Interviewer: A lysine sits between a serine and a histidine in one of the target's loops, at a site that also takes in helices and strands. The target is the glycine cleavage system H protein from Apibacter: MNIPSELLYSSKHIWIKIEGVTAHIGITDYAQKQLGDIIYVDINCIGGKLKIDEVFGTLEAIKTVSDLFMPINGKVLELNQELENLPTLVNTDPYGKGWIIKIELQDTTIDHLFNAEKYKELVN

The starting binder is a nanobody, numbered sequentially along its chain: QVQLVESGGGLVRTGGSLRLSCAASGSTSRILATKWYRQAPGLQREWIATIFRNGSVEYASSVEGRFTGSRENEETVYLYLNNLEPEDTAVYYCEVLYEGTLDSYWGQGTQVTVSS

The two are predicted to dock like this:
């Protein structure tokens, strides 16, 4: 189970990599293992400002569809277009090429987020 | 199907105490954590505590020192509300996170009203 020490994590299994005023967002290695192979990633919120816990998209696996919950207040700048043709990047490289959206931060509300140590406590 | 039942709300005076409970049923999956939230009229829902499977608890700063969470067993947690103030008046909700899904489940809430 890979849980990079430099990222933040939500209880909904979303990782956040903050890079100045922007962040990359995806699902954790734990989450992709629970879902199995991803067939489809549906993101239709580009340009939208979303609040913590709003749904920003869905993941379709073979037996289930799961909502993706916004981990931080942000405006959605980009989606990862590679996931259209190769959604299993979410499985094989969840913290790298499997990123899902890039956002612009709207504020600094992060008290609800976990560091890697606390996220490991959640999922173990 | 999964069901969550909050209970223990009521009317209390300032300085009073209540014990809320959240009981989950209907799933064979492990519960990873149970979270408590509250929502006062006209305000956004506020996270107040997370009770992990191992029994450890994280609190929002707004309630730390006054509220205490505990895990009774795998399905049931408590939230002890002490030294209540009128500002604690809200509907209190629990949310349960299960292993094996990214979805979470919510109860219908229990009303806490603190009179001055």
């Amino acid at each position: 189970m890979n849980i990079p020490s430099e990222l933040l994590y939500s209880s909904k299994h979303i990782w956040i990599k903050i890079e100045g005023v922007t962040a990359h967002i995806g699902i954790t290695d734990y989450a992709q293992k629970q879902l199995g192979d991803i067939i489809y990633v549906d993101i239709n919120c580009i340009g939208g400002k979303l609040k913590i816990d709003e749904v920003f998209g869905t993941l379709e696996a073979i037996k289930t569809v799961s909502d993706l919950f916004m981990p931080i207040n942000g405006k959605v700048l980009e989606l990862n277009q590679e996931l259209e043709n190769l959604p299993t990047l979410v499985n094989t490289d969840p913290y790298g090429k499997g990123w899902i959206i890039k956002i612009e931060l709207q504020d600094t509300t992060i008290d609800h987020l976990f560091n890697a140590e606390k996220y490991k406590e959640l999922v173990n | 199907q999964v069901q969550l039942v909050e209970s223990g709300g009521g009317l209390v005076r300032t300085g009073g105490s209540l014990r809320l409970s959240c009981a989950a049923s209907g799933s064979t999956s492990r519960i990873l954590a149970t979270k408590w939230y509250r929502q006062a009229p006209g305000l956004q829902r506020e996270w107040i505590a997370t009770i992990f499977r191992n029994g450890s608890v994280e609190y929002a700063s707004s309630v730390e020192g006054r509220f205490t969470g505990s895990r009774e067993n795998e399905e049931t947690v408590y939230l002890y509300l002490n030294n209540l103030e009128p500002e604690d008046t809200a509907v209190y909700y629990c949310e349960v996170l299960y292993e094996g899904t990214l979805d979470s489940y919510w109860g219908q809430g229990t009303q806490v009203t603190v009179s001055s």

How does it meet that lysine?

Designer: The binder's Glu95 forms a salt bridge with it, Lys12, while the rest of CDR3 reaches neighboring residues and CDR2 covers the target's C-terminal helix. Every structure and outcome here is a prediction, with no binding measurement behind it.

Interviewer: What does N54T do in CDR2?

Designer: It ranks about level with the start, which remains the incumbent, our best so far. Threonine keeps asparagine's hydrogen bond to the target's Glu121 but loses the packing against it. Elsewhere, the binder's Gln44 settles against the target's Lys51.

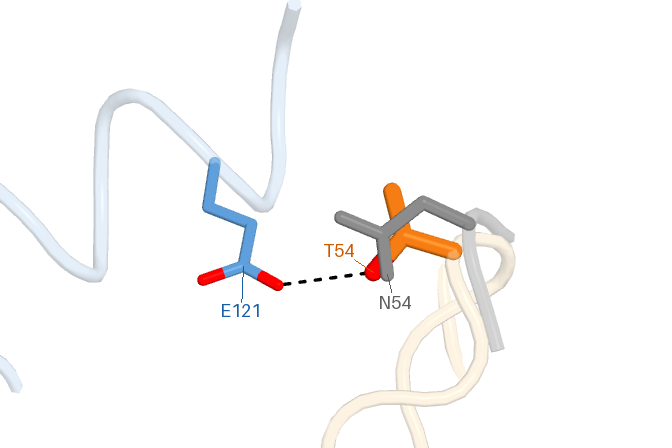
N54T beside the target's Glu121, with the old side chain gray, the new one orange and target residues blue. Dashes in these pictures mark polar contacts in a single prediction; some don't hold up in repeat predictions, and the text doesn't count them.

Interviewer: And F52L, in the same loop?

Designer: Predicted binding is stronger, making this the incumbent. Phenylalanine lay against the target's Phe114, Glu121 and Leu122, and leucine gives up Phe114. The smaller side chain may let the binder seat better, since framework residues Tyr37 and Gln44 now reach the target's Asp53 and Lys51, although the binder's Lys35 nears the like-charged Lys12.

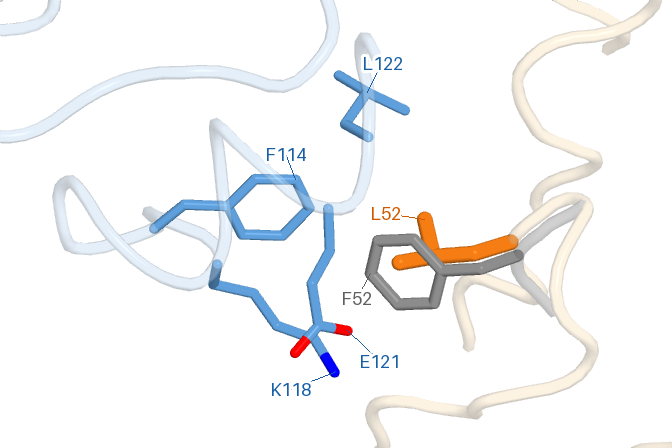
F52L with the target's Phe114, Lys118, Glu121 and Leu122.

Interviewer: How does T101R fare in CDR3?

Designer: It ranks lower and is dropped. Neither threonine nor arginine touches the target steadily. The binder's neighboring Gly100 loses its backbone hydrogen bond to the target's Gln34, so the cost may come from a shifted loop.

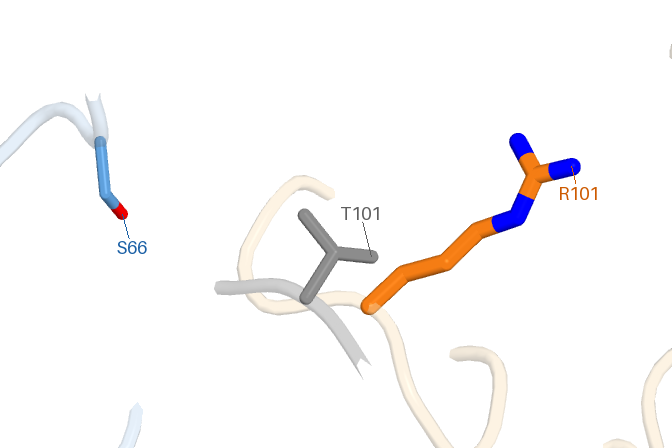
T101R near the target's Ser66.

Interviewer: What about R53G/E58M, both in CDR2?

Designer: That mutant is far less likely to bind, by the model, and is discarded. Arg53 hydrogen-bonded to the backbone of the target's Asn124, and Glu58 formed a salt bridge with its Lys118. The mutant has no reliable placement, and this result alone cannot apportion the blame.

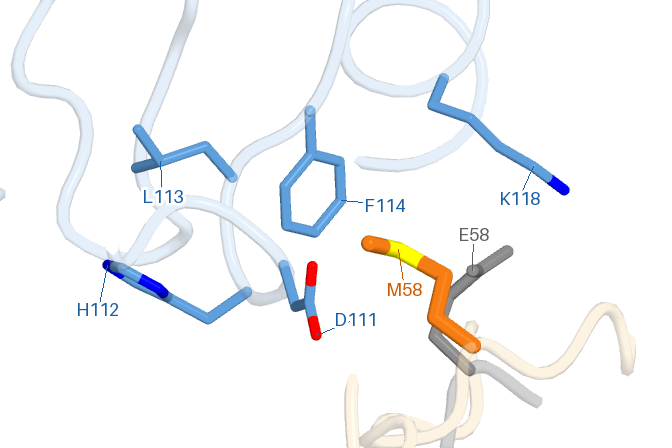
The E58M mutation with the target's Asp111 to Phe114 and Lys118.

Interviewer: Back in CDR3, what does T101H give?

Designer: It is inferior by the score, so threonine stays. Histidine finds no lasting partner either, and the binder's distant Ser56 loses its hydrogen bond to the target's Glu121. Local contacts don't explain the decline.

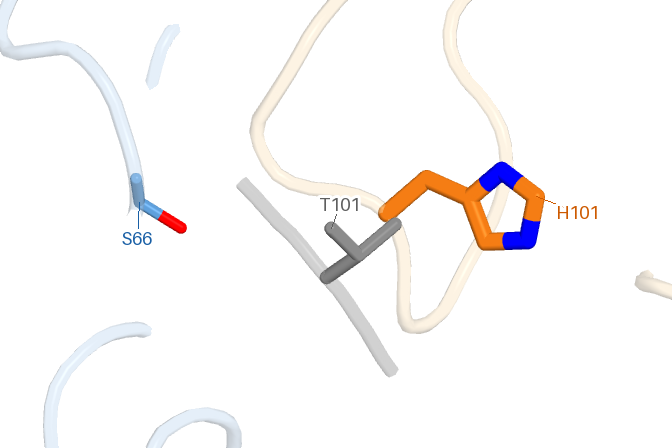
T101H near the target's Ser66.

Interviewer: What does N54T do with Leu52 in place?

Designer: Now it ranks higher and joins the incumbent. In this background asparagine only grazes the target's Glu121, whereas threonine both hydrogen-bonds and packs there. That plausibly outweighs a lost bond from the binder's Ser56 to the target's Lys118. A mutation's value can depend on its neighbors.

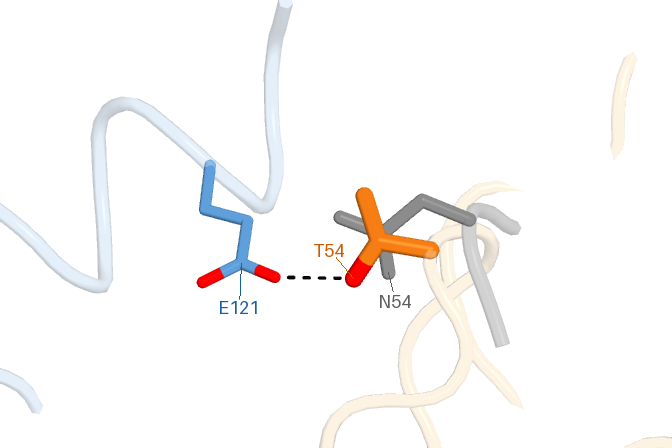
N54T beside the target's Glu121.

Interviewer: And E58M by itself?

Designer: It is predicted to be advantageous and is kept. Methionine surrenders the salt bridge with the target's Lys118 but still packs against that lysine and adds Phe114, while the binder's Ser61 loses a hydrogen bond to the target's Asp111. Covering an aromatic ring and a lysine's hydrocarbon stem may be worth more than a surface ion pair.

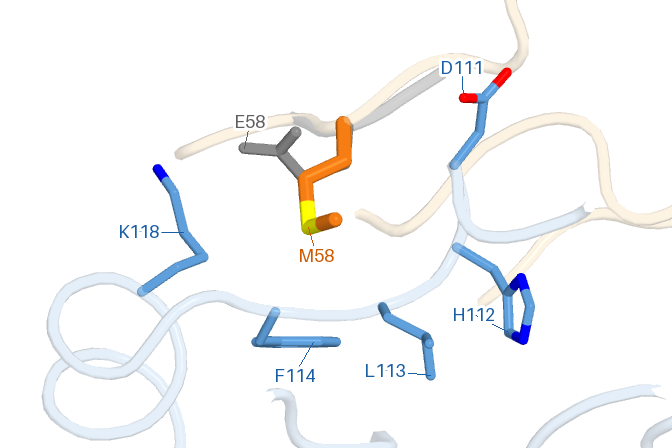
E58M with the target's Phe114, Lys118 and nearby loop residues.

Interviewer: What comes of E99L/L102D in CDR3?

Designer: Predicted binding is much weaker, and neither is retained. Glu99 merely brushed the target's Tyr30, while Leu102 nestled against its His13, Ala31 and Leu35. The mutant cannot be placed with confidence. A charge in that largely nonpolar patch is a reasonable suspect, but the mutations aren't separated.

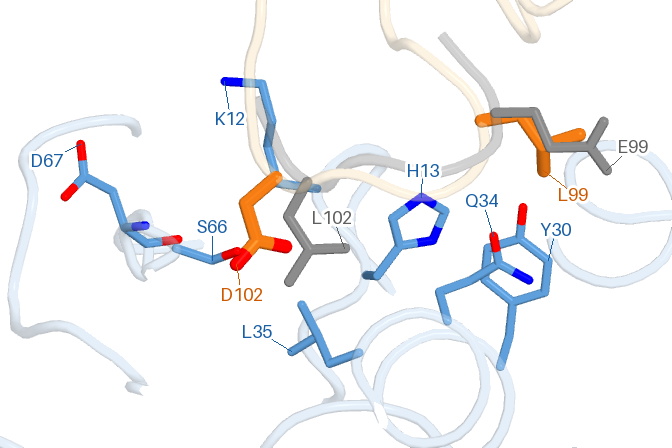
E99L/L102D laid onto the incumbent's pose, with target residues including His13, Tyr30 and Leu35.

Interviewer: How does R53G do alone?

Designer: It ranks far lower, so arginine stays. The backbone hydrogen bond to the target's Asn124 goes, and glycine makes no stable contact in its place. Glycine may also loosen CDR2. This mutation could account for the R53G/E58M result.

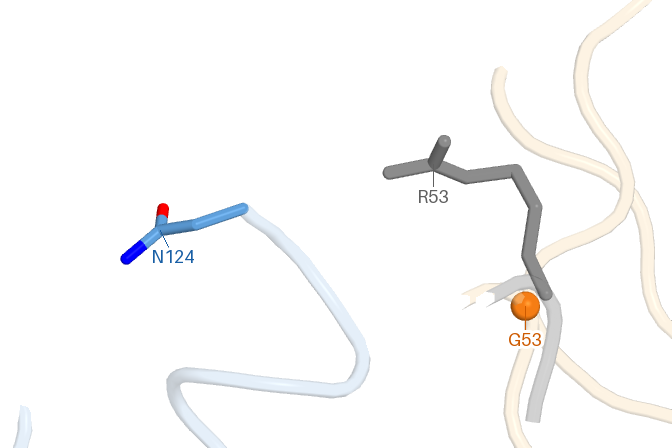
R53G beside the target's Asn124.

Interviewer: What about M58L/S104G, spanning CDR2 and CDR3?

Designer: The pair is superior by the score and becomes the incumbent. Leucine covers the target's Phe114 and Lys118 as methionine did, and glycine, like serine, hardly reaches Lys12. The binder's Asp103 now rests on the target's Phe69, though close to the negative Asp67. That packing may help, but neither mutation can take sole credit.

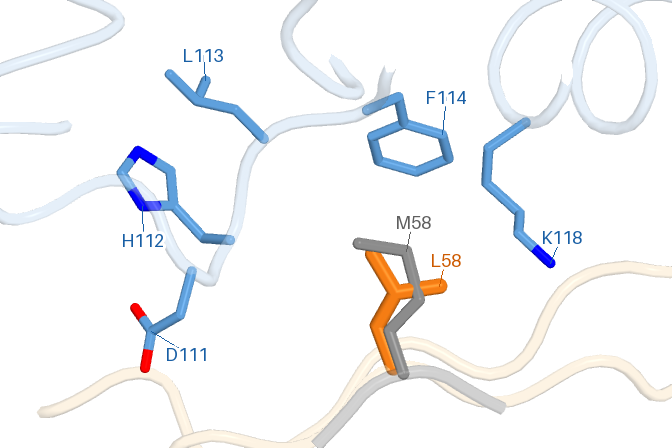
The M58L mutation with the target's Phe114, Lys118 and nearby loop residues.

Interviewer: And T101Q?

Designer: It is predicted to be tolerated, without a gain that would displace the incumbent. Glutamine, like threonine in this background, just skims the target's His13, so the interface changes little.

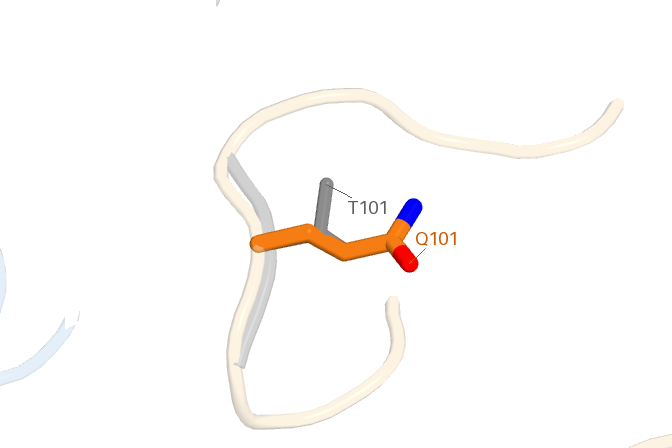
T101Q, with no target residue close enough to be drawn.

Interviewer: What happens with L58H?

Designer: Predicted binding is about the same, and leucine remains. Histidine keeps the target's Phe114 and exchanges Lys118 for packing on His112 and a hydrogen bond to the Asp111 backbone. The trade appears even.

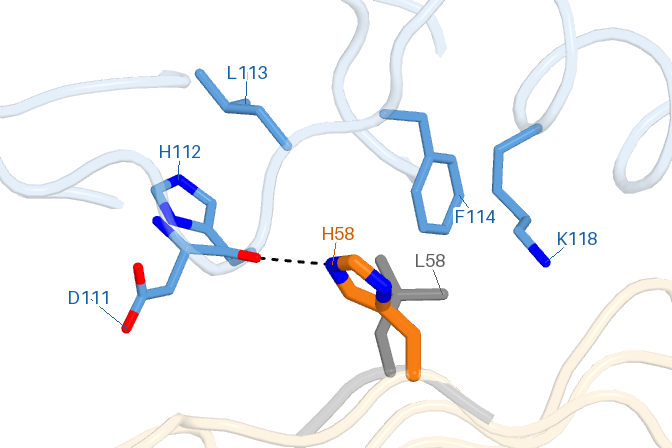
L58H with the target's Asp111, His112, Phe114 and Lys118.

Interviewer: Nearby in CDR2, what does S56E do?

Designer: It is predicted to be severely damaging and is rejected. Serine hydrogen-bonded to the target's Glu121. Glutamate gains packing and a salt bridge with Lys118 but puts its charge beside Glu121, and the binder's Leu52 loses its packing on that residue. Repulsion probably outweighs the new ion pair.

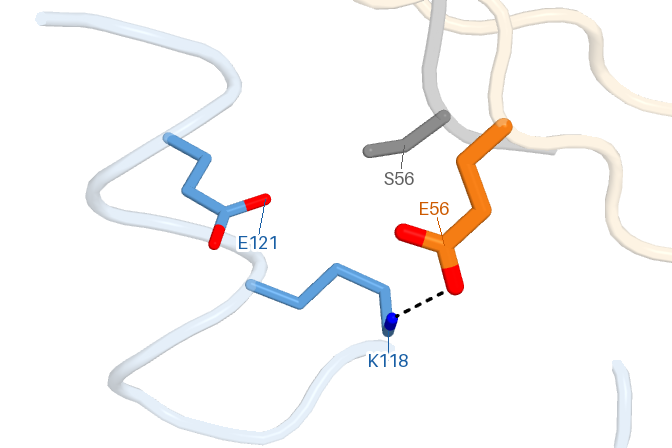
S56E with the target's Lys118 and Glu121.

Interviewer: And E95S, at the base of CDR3?

Designer: The model finds it much less likely to bind, so glutamate stays. Serine is too short and lacks the charge to replace the salt bridge with the target's Lys12, and no dependable pose emerges. That ion pair seems to be an anchor.

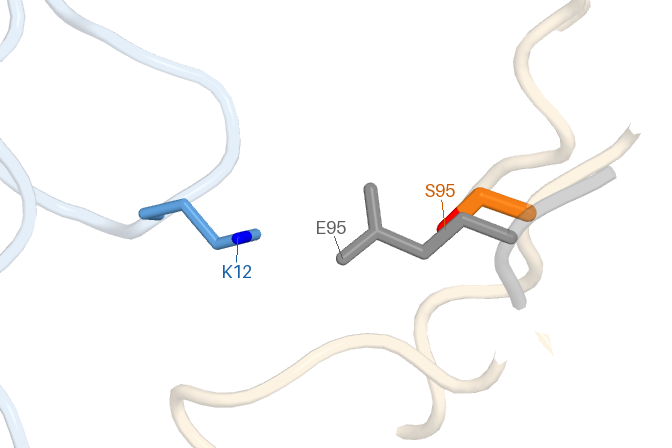
E95S beside the target's Lys12.

Interviewer: How about L32N/S56K, in CDR1 and CDR2?

Designer: It is far inferior by the score and is set aside. Leu32 lay against the target's Leu122, and Ser56 bonded to its Glu121. With the mutant's placement uncertain, either lost nonpolar contact or lysine's greater length could be responsible.

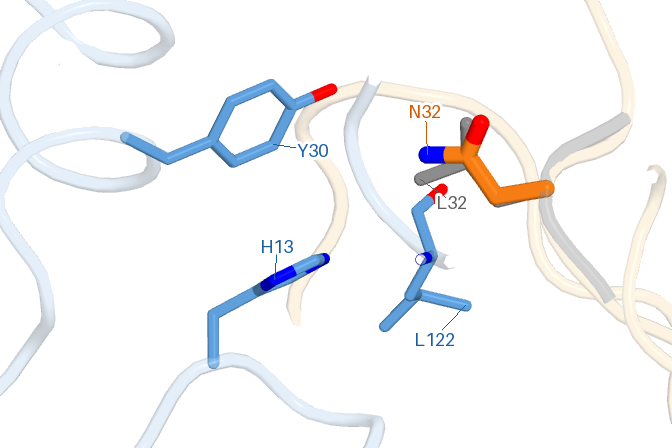
The L32N mutation laid onto the incumbent's pose, with the target's His13, Tyr30 and Leu122.

Interviewer: What does R53D/D103N give?

Designer: Much weaker predicted binding, leaving the incumbent unchanged. Arg53 only grazes the target's Asn124 by now, and aspartate makes glancing contact with Asn124 and Glu121. Asn103 keeps the packing on the target's Phe69 and removes the like-charge pairing with Asp67. Such modest contact changes don't explain so large a drop.

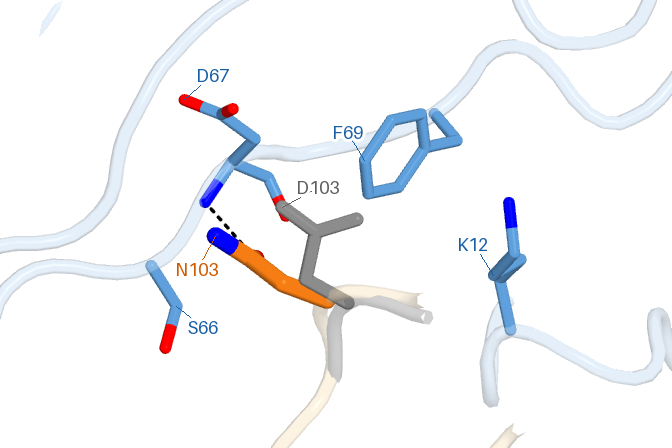
The D103N mutation with the target's Lys12, Ser66, Asp67 and Phe69.

Interviewer: And D103N on its own?

Designer: It ranks about even and isn't adopted. Asparagine keeps the target's Phe69, packs on Asp67 and hydrogen-bonds to its side chain and backbone, though the binder's Lys35 approaches the target's Lys12, perhaps offsetting this. That points to R53D in the preceding pair. Since glycine also fares badly there, arginine may supply loop support or useful charge near the target's acidic Glu121.

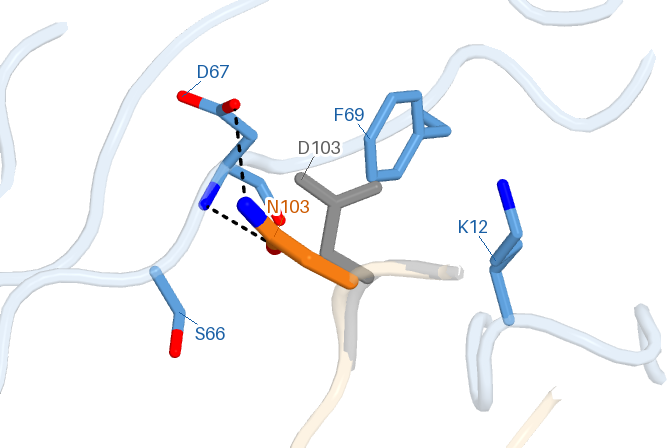
D103N with the target's Lys12, Ser66, Asp67 and Phe69.

Interviewer: What about L102R in CDR3?

Designer: It ranks much lower and is discarded. Leucine fitted against the target's His13, Ala31, Leu35 and Ser66, while the arginine mutant has no trustworthy pose. Together with the mutant carrying aspartate here, this suggests the patch suits neither charge.

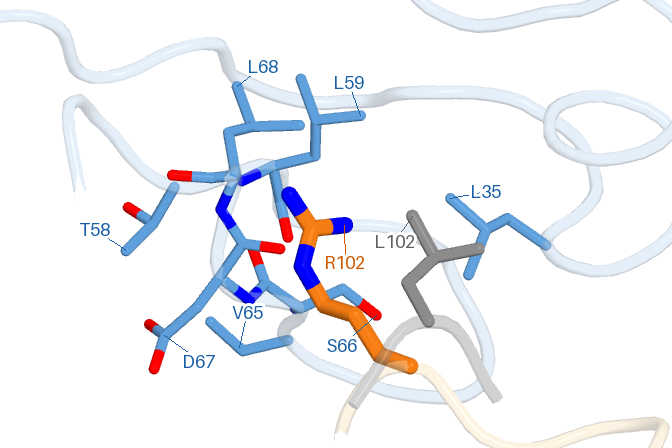
L102R laid onto the incumbent's pose, with target residues including Leu35, Ser66 and Asp67.

Interviewer: And L97Q, in the same loop?

Designer: The prediction is heavy damage, so leucine stays. It packed on the target's Ser11 and Lys12, whereas glutamine only brushes those and His13. The binder's Lys35 also draws near Lys12. A polar amide apparently cannot replace leucine's close fit beside the salt bridge.

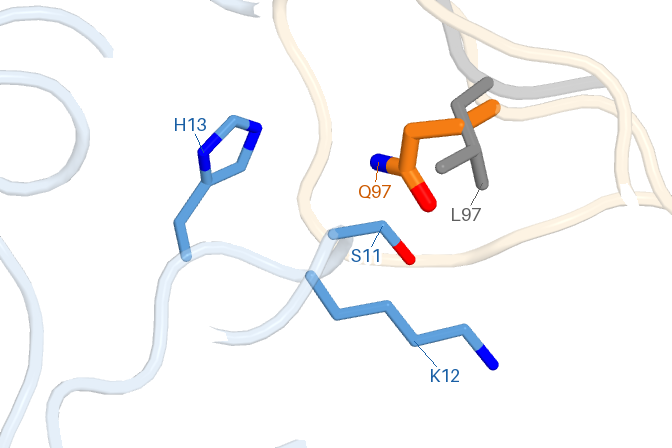
L97Q with the target's Ser11, Lys12 and His13.

Interviewer: Which design comes out best overall?

Designer: The one carrying F52L/N54T/E58L/S104G, which ranks far above the start and has a confidently predicted interface: QVQLVESGGGLVRTGGSLRLSCAASGSTSRILATKWYRQAPGLQREWIATILRTGSVLYASSVEGRFTGSRENEETVYLYLNNLEPEDTAVYYCEVLYEGTLDGYWGQGTQVTVSS

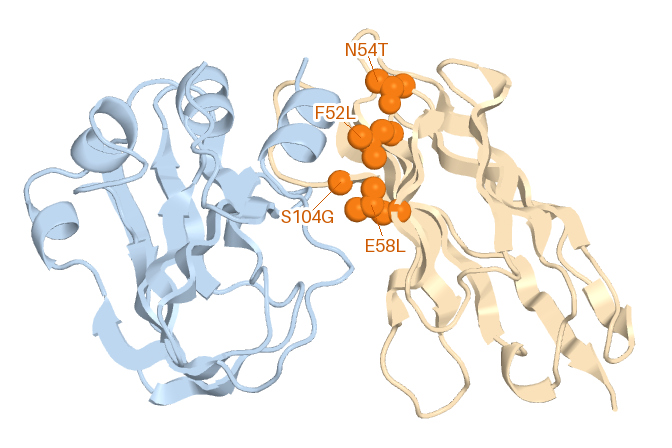
The final complex, with the target pale blue, the binder pale orange and the side chains that differ from the start as orange spheres.

Interviewer: So what does this target want from a binder?

Designer: In CDR3, the predictions favor Glu95 paired with the target's Lys12, Leu97 packed beside it, and Leu102 on the patch around the target's Ala31 and Leu35. Position 103 accepts aspartate or asparagine against the target's Phe69, and Gly104 is supported only together with Leu58.

Along the target's C-terminal helix, they favor leucine over phenylalanine at binder position 52, with the small hydroxyl side chains of Thr54 and Ser56 bonding to the target's Glu121. Position 58 does well with leucine, methionine or histidine against the target's Phe114. Arg53 is worth keeping despite its slight contact, and so, on less direct evidence, is Leu32.

They disfavor glutamate at 56, glycine or aspartate at 53, serine at 95, glutamine at 97, charge at 102, and arginine or histidine at 101. A salt bridge is best judged by its surroundings: the one to Lys12 appears essential to the modelled binding, while nonpolar packing is predicted to serve better at Lys118.